The target is mouse bone marrow proteoglycan, specifically its C-type lectin domain.

Target sequence: SVCRRCYRGTLASIHSFSVNFGIQSAVRGINQGQVWIGGRIKGWGRCKRFRWVDGSSWNFAYWAAGQPCPGGGRCVTLCTQGGHWRLSHCVKRRPFICSY

Starting minibinder sequence: PPPEGPRFRLIIPVDGDRVAWLEYVVDPRSGEPRPLDARYSPGLSAREVARIFLRIAERSPRRARLALAALEILARRNPEFRSAAERLRRRRRQ

Predicted complex (target, then binder):
Amino acid sequence: SVCRRCYRGTLASIHSFSVNFGIQSAVRGINQGQVWIGGRIKGWGRCKRFRWVDGSSWNFAYWAAGQPCPGGGRCVTLCTQGGHWRLSHCVKRRPFICSY
Amino acid sequence: PPPEGPRFRLIIPVDGDRVAWLEYVVDPRSGEPRPLDARYSPGLSAREVARIFLRIAERSPRRARLALAALEILARRNPEFRSAAERLRRRRRQ
Repeated sequence: SVCRRCYRGTLASIHSFSVNFGIQSAVRGINQGQVWIGGRIKGWGRCKRFRWVDGSSWNFAYWAAGQPCPGGGRCVTLCTQGGHWRLSHCVKRRPFICSY
Repeated sequence: PPPEGPRFRLIIPVDGDRVAWLEYVVDPRSGEPRPLDARYSPGLSAREVARIFLRIAERSPRRARLALAALEILARRNPEFRSAAERLRRRRRQ
């Protein structure tokens, strides 16, 4: 994973609306907030695909309107307002969600 | 014993490698988050950490149930957090 140390576990994967809502509910007060989750773009060109860093199946997504946006970065955030996902450049410093 | 869903940590970088964090579980059926613990890196003051959780609640005190829970958990260990917890509790009632 990137330089985000979880101490135990990995950046979270999300596989249902109810879990997405629960995570969003935990962070909904963060002002201007996007928080990292474990989604990543891997590969290049026509071989780009989404993966969870914990290795689980990419079987659910909750993208914001207009996302995923080309050129928006290779890491996935969850917005604290609404819980929708966006791409963002992996170097940005943000709060992050780990699971174990 | 209570059911155990996956545990989540919200980790909030403060400076360098120092962090504050809140641990919770999410009921996979309802999506209801339930707080478990709150901690912070050695060397951070209670004032610095309280400010982080109060800022989490800043825009939406009513929606900030888990930030209040974090301050309440911390206050059980260190009375310096009691003022921040009470301030947020009052804001949430309004």

All structures and outcomes here are computed predictions, unverified by measurement.

## Variant 1

For the binder carrying P28S+R63Y, predicted association with the target is strongly disfavored relative to the starting design, which remains the incumbent. Originally, binder Pro28 makes a backbone hydrogen bond from a loop to target Ser18, and binder Arg63, in helix 2, lies against the similarly charged target Arg28. Tyrosine removes that charge pairing, but the variant cannot be placed reliably on the target, leaving the cause unclear.

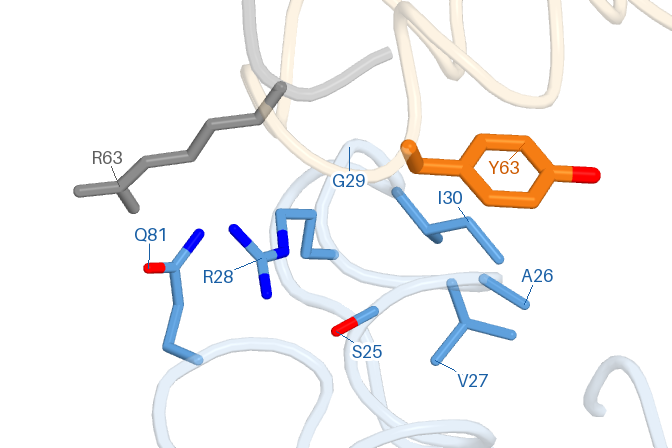
R63Y overlaid on the earlier pose near target Ser25, Arg28 and Gly29, with the old side chain gray, the new one orange and target residues blue. In every panel, a dashed line is a polar contact in that particular model; the description keeps to bonds found in a majority of the models.

## Variant 2

D17A+L66D seems to diminish predicted affinity. Binder loop position 17 has no persistent target contact either way. In helix 2, binder Leu66 rests on target Ala26, whereas aspartate only grazes target Ala26, Gly29 and Ile30. A carboxylate probably suits this nonpolar patch poorly. Binder Arg7 also loses its backbone hydrogen bond with target Tyr100.

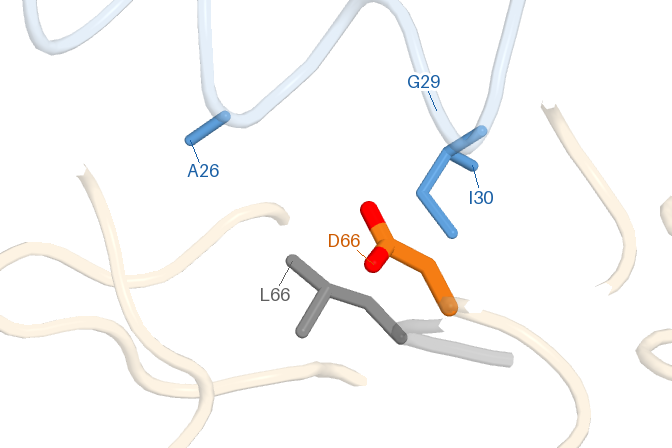
L66D beside target Ala26, Gly29 and Ile30, with the old binder overlaid on the new pose.

## Variant 3

For the S60N+R63S variant, we'd expect binding to be much stronger than the incumbent's. Binder loop position 60, previously without a stable contact, now places asparagine against target Arg28. Binder Ser63 trades the close approach of two arginines for a hydrogen bond to the backbone of target Gly29. Less repulsion and a better fit plausibly both help, though their shares cannot be separated. Both changes are carried forward.

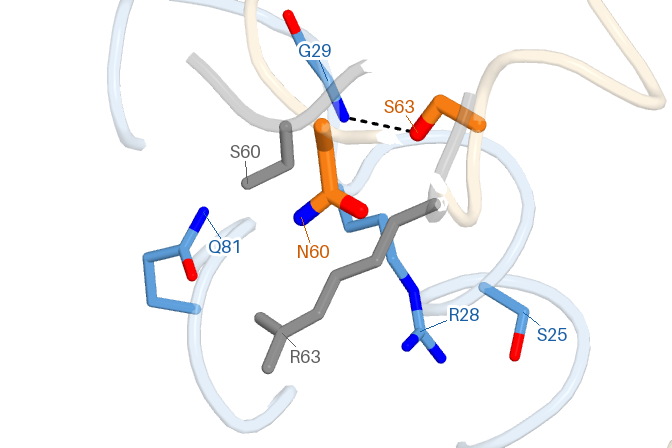
S60N+R63S near target Ser25, Arg28 and Gly29.

## Variant 4

According to the prediction, R62Y+R92L makes the binder worse at holding the target. In helix 2, binder Tyr62 keeps the old arginine's contact with target Arg28, sheds the like charge and adds target Ser25. Binder position 92, in helix 3, makes no lasting contact with either side chain. These contacts do not explain the decline.

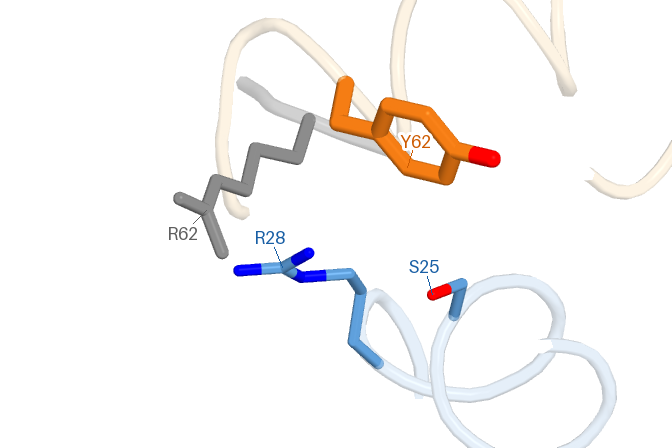
R62Y beside target Ser25 and Arg28.

## Variant 5

Within the binder, G31T+R59Y greatly decreases computed affinity for the target. In the incumbent, Gly31 of strand 3 skims target Ser18, Phe21 and Gly22, while Arg59 of helix 1 lies on target Gly29 and Asn31. No dependable arrangement emerges for the variant. Threonine may crowd a close approach, or the rigid tyrosine ring may fit less well than flexible arginine.

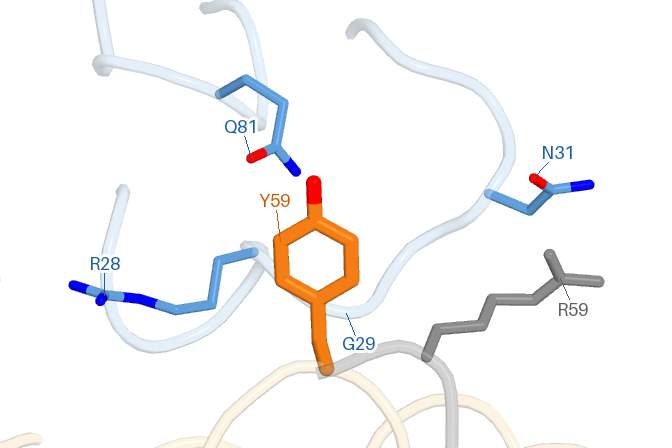
R59Y overlaid on the earlier pose near target Arg28, Gly29 and Asn31.

## Variant 6

What is modeled here is I12L+P28R, and it appears to impair binding severely. In strand 1, binder Leu12 retains isoleucine's contact with target Ile30 and also reaches target Pro95. Binder position 28 keeps its backbone hydrogen bond to target Ser18. The contacts offer no explanation, although leucine generally favors strands less than the beta-branched isoleucine does.

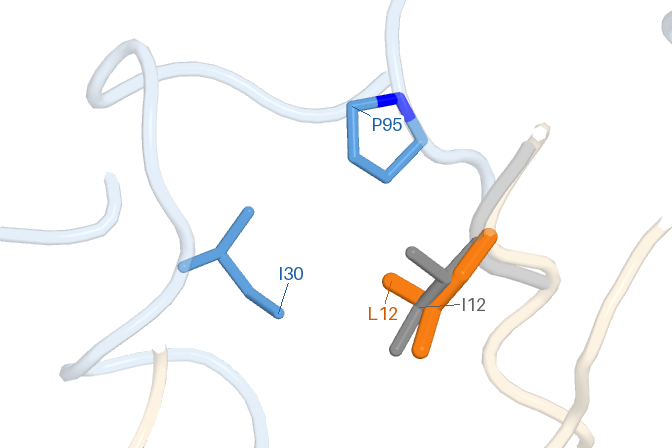
I12L beside target Ile30 and Pro95.

## Variant 7

For the binder carrying R9H+Y24F, predicted association is on par with the incumbent's. Binder His9, like arginine, pairs with the backbone of target Cys98 and leans on target Tyr100. In strand 2, binder Phe24 keeps target Ala26 and adds target Ile23. Elsewhere, binder Arg59 gains a hydrogen bond to target Gly29 while binder Arg7 loses one to target Tyr100, so gains and losses may cancel. Neither change is kept.

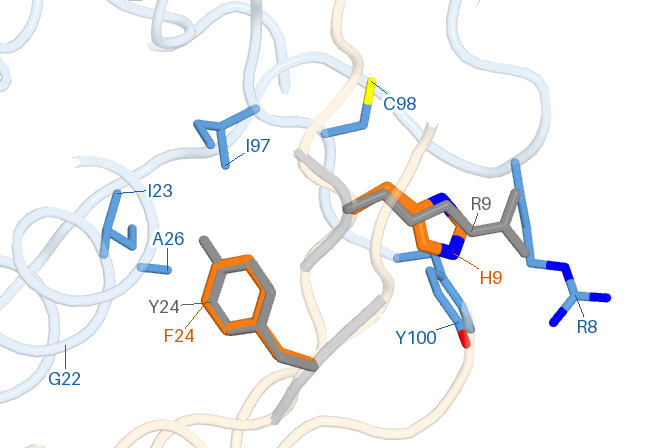
R9H+Y24F near target Ile23, Ala26, Cys98 and Tyr100.

## Variant 8

F8K+I12M seems to diminish modeled affinity sharply. In the incumbent's first strand, Phe8 nestles among target Ala12, Val19, Ile23, Ile97 and Ser99, and binder Ile12 touches target Ile30. The variant's placement is too uncertain to assign new contacts. Burying a charged lysine in that largely hydrophobic pocket would probably be costly, though methionine may contribute too.

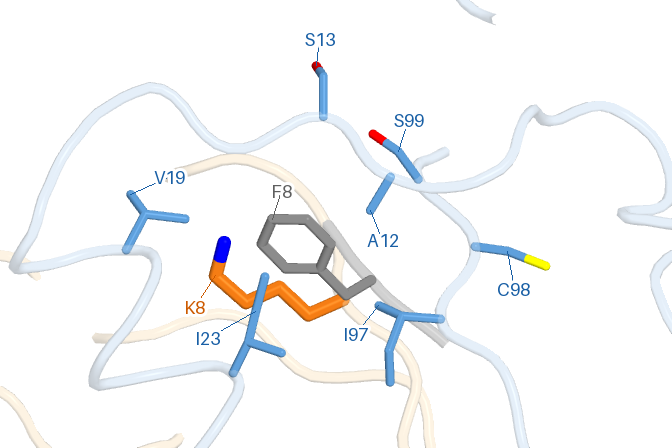
F8K overlaid on the earlier pose among target Ala12, Val19, Ile23 and Ile97.

## Variant 9

For the G16D+S63N variant, we'd expect binding to be much weaker than the incumbent's. Binder loop position 16 exchanges a backbone hydrogen bond to target Arg93 for a salt bridge. Binder Asn63 lies against target Arg28 and lacks serine's bond to target Gly29. Losing that bond, or glycine's conformational freedom, may outweigh the new charge pair.

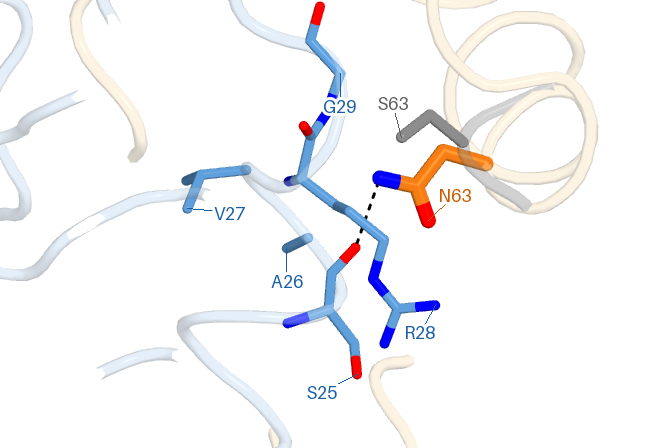
S63N near target Ser25, Arg28 and Gly29.

## Variant 10

According to the prediction, L10P+P13R makes the binder far worse at holding the target. In the incumbent, Leu10 fits against target Val27, Ile30 and Ile97, and binder Pro13 against target Arg94 and Pro95. The variant yields no trustworthy complex. Proline lacks an amide hydrogen and restricts the backbone, so at position 10 it could distort strand 1. Arginine at 13 would also bring positive charge near target Arg94.

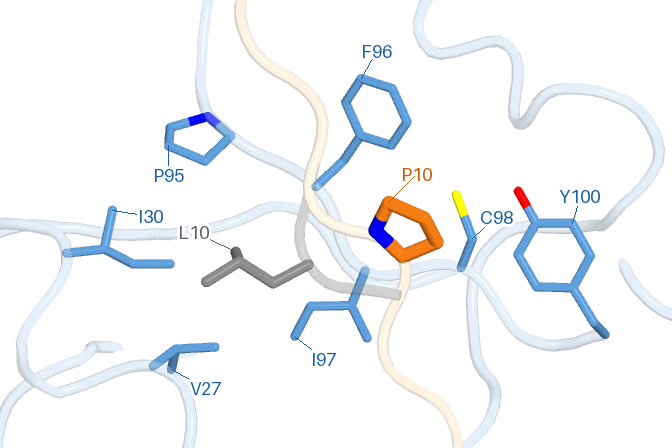
L10P near target Val27, Ile30 and Ile97.

## Variant 11

Within the binder, R9H+S63R markedly decreases predicted affinity. Binder His9 preserves the contacts with target Cys98 and Tyr100, as in variant 7. Binder Arg63 gives up the bond to target Gly29 and returns beside target Arg28. Repulsion there may outweigh its new contact with target Phe21 and hydrogen bond to target Ser25, although neither change is tested alone.

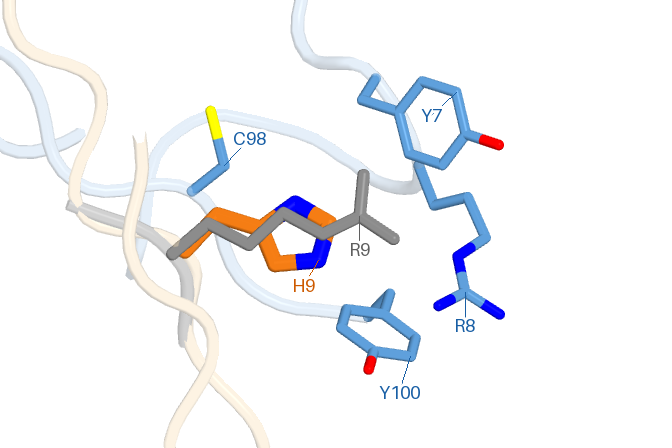
R9H near target Arg8, Cys98 and Tyr100.

## Variant 12

The model in this case carries I11Y+P28H, which appears to leave binding essentially unaffected. In strand 1, binder Tyr11 retains the backbone pairing with target Phe96 and contact with target Phe96 and Cys98, adding a hydrogen bond to target Tyr100. Binder His28 merely brushes target Ser18, losing proline's backbone bond. One bond may offset the other, and the incumbent stays.

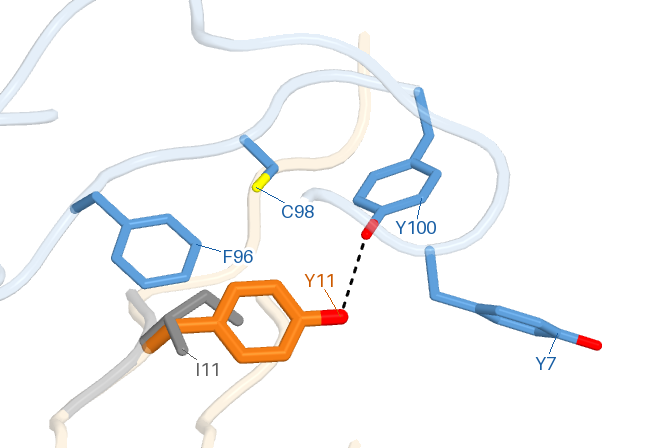
I11Y near target Phe96, Cys98 and Tyr100.

## Variant 13

For the binder carrying P28R+P33V, computed association is favored over the incumbent's. Binder Arg28 maintains the backbone bond to target Ser18. In strand 3, binder Val33 contacts target Gly22, whereas proline touched target Ser25, and binder Pro6 now meets target Val19. The binder may sit more snugly along this target helix. P28R also appears in the much weaker variant 6, so its own effect is unresolved. Both changes are carried forward.

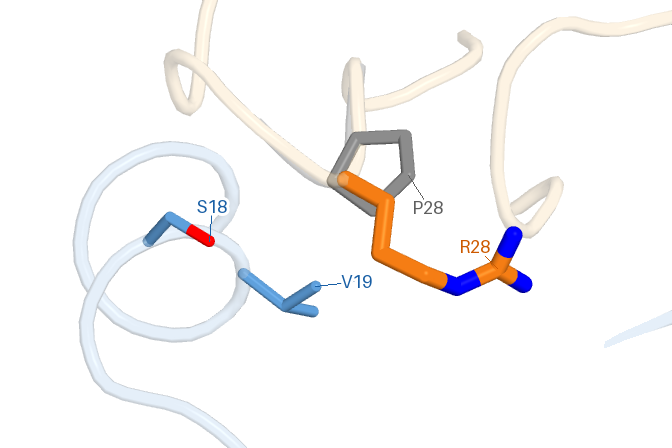
P28R beside target Ser18 and Val19.

## Variant 14

I11Y+G31H seems to diminish predicted affinity greatly. Binder Tyr11 again adds a hydrogen bond to target Tyr100. Binder His31 presses on target Ser18, which glycine only skimmed. Meanwhile, binder Arg28 loses its bond to that serine, and binder Pro6 and Val26 leave target Val19. Together with variant 5, this suggests that bulk at position 31 may push the binder off the helix.

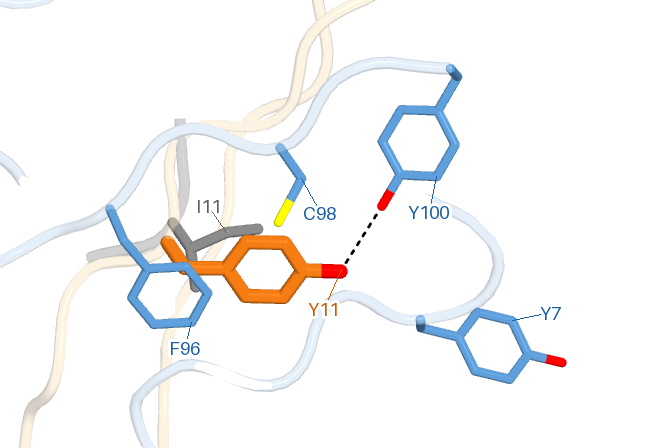
I11Y near target Tyr7, Phe96, Cys98 and Tyr100.

## Variant 15

For the R7Y+R59H variant, we'd expect binding to be far weaker than the incumbent's. In strand 1, binder Tyr7 keeps the backbone pairing with target Tyr100 and adds packing against it. Binder His59 touches target Arg28 and Gly29 but lacks arginine's contact with target Ile30 and hydrogen bond to target Asn31. Histidine may be too short to span this loop, though either change could be responsible.

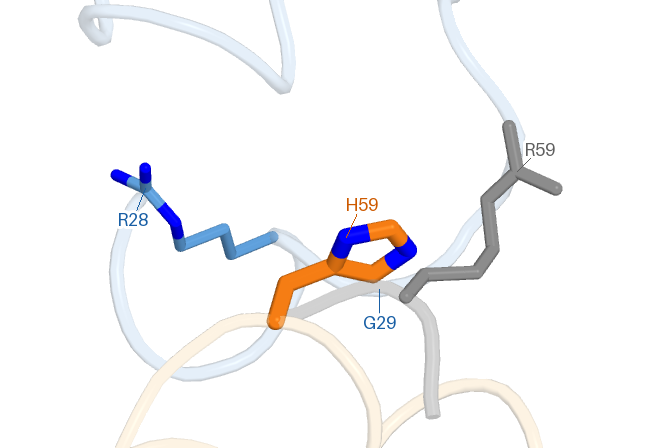
R59H beside target Arg28 and Gly29, with the old binder overlaid on the new pose.

## Variant 16

According to the prediction, R7W+N60S makes the binder much worse at holding the target. Binder Trp7 lies against target Tyr100, but its backbone now bonds to target Ser99 instead of pairing with that tyrosine. Binder Ser60 scarcely reaches target Arg28, where asparagine rested. Disturbed strand pairing and reduced loop contact are both plausible causes.

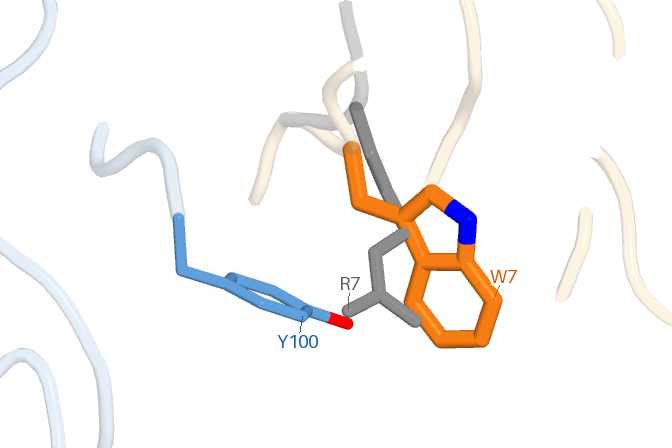
R7W beside target Tyr100.

## Variant 17

Within the binder, F8A+R9H steeply decreases modeled affinity. Binder Ala8 loses phenylalanine's contacts with target Ala12, Val19 and Ile23 and hardly reaches the target strand around Ile97. Binder His9 keeps arginine's contacts and adds target Arg8. An emptied hydrophobic pocket is a likely explanation, though F8A is not tested alone.

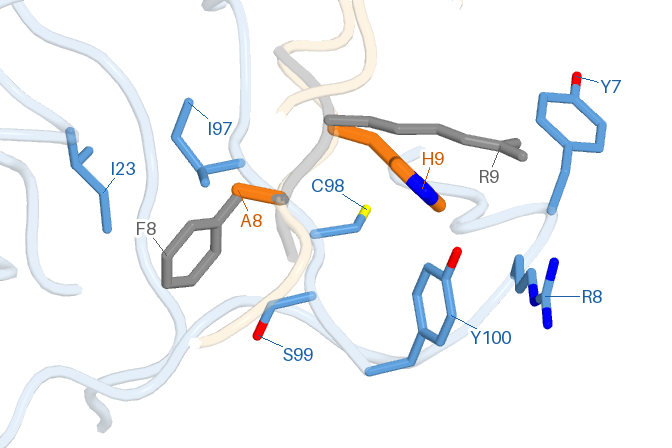
F8A+R9H near target Arg8, Ile23, Ile97 and Tyr100.

## Variant 18

What is modeled here is V26Q+S63Y, and it appears to impair binding heavily. In strand 2, binder Gln26 swaps valine's packing against target Val19 and Gly22 for a hydrogen bond to the backbone of target Ser18. Binder Tyr63 bonds to and rests on target Arg28, whereas serine bonded to target Gly29. The new polar contacts apparently cannot replace the fit of the smaller side chains.

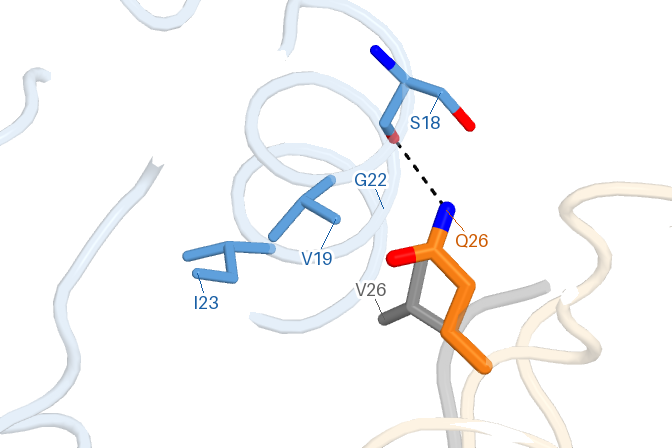
V26Q near target Ser18, Val19 and Gly22.

## Best design

The overall best is variant 13, which carries P28R+P33V+S60N+R63S. Its interface is modeled with confidence, and it is predicted to bind far better than the starting design.

Final sequence: PPPEGPRFRLIIPVDGDRVAWLEYVVDRRSGEVRPLDARYSPGLSAREVARIFLRIAERNPRSARLALAALEILARRNPEFRSAAERLRRRRRQ

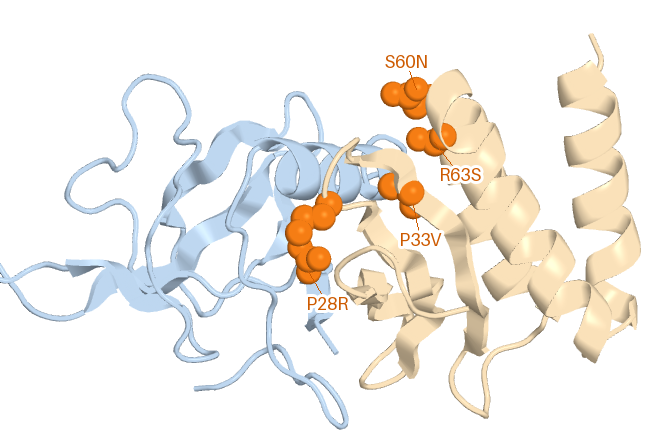
The whole final complex, with the target pale blue, the binder pale orange and side chains that differ from the start as orange spheres.

## What the target wants

Because changes come in pairs, preferences at single positions are inferences. The predictions favor a binder strand whose positions 7, 9 and 11 pair through the backbone with target Tyr100, Cys98 and Phe96. Histidine at 9 and tyrosine at 11 can be tolerated. The same strand needs large hydrophobic side chains at 8 and 10, here phenylalanine and leucine, to fill the space between the target's helix and Ile97.

Along that helix, the predictions favor nonpolar packing from binder Val26, Val33 and Leu66, an aromatic ring at 24, glycine at 31, and a backbone bond from position 28 to target Ser18. At the target's Arg28 to Asn31 loop, they favor a long arginine at binder 59, asparagine at 60 and a small serine at 63 that bonds to target Gly29.

They disfavor designs with charge or a cavity at binder 8, proline at 10, aspartate at 66, aromatics at 7 or 59, or extra bulk at 31 or 63. An added hydrogen bond or salt bridge is no guarantee of better predicted binding, especially when existing packing or backbone bonds are lost.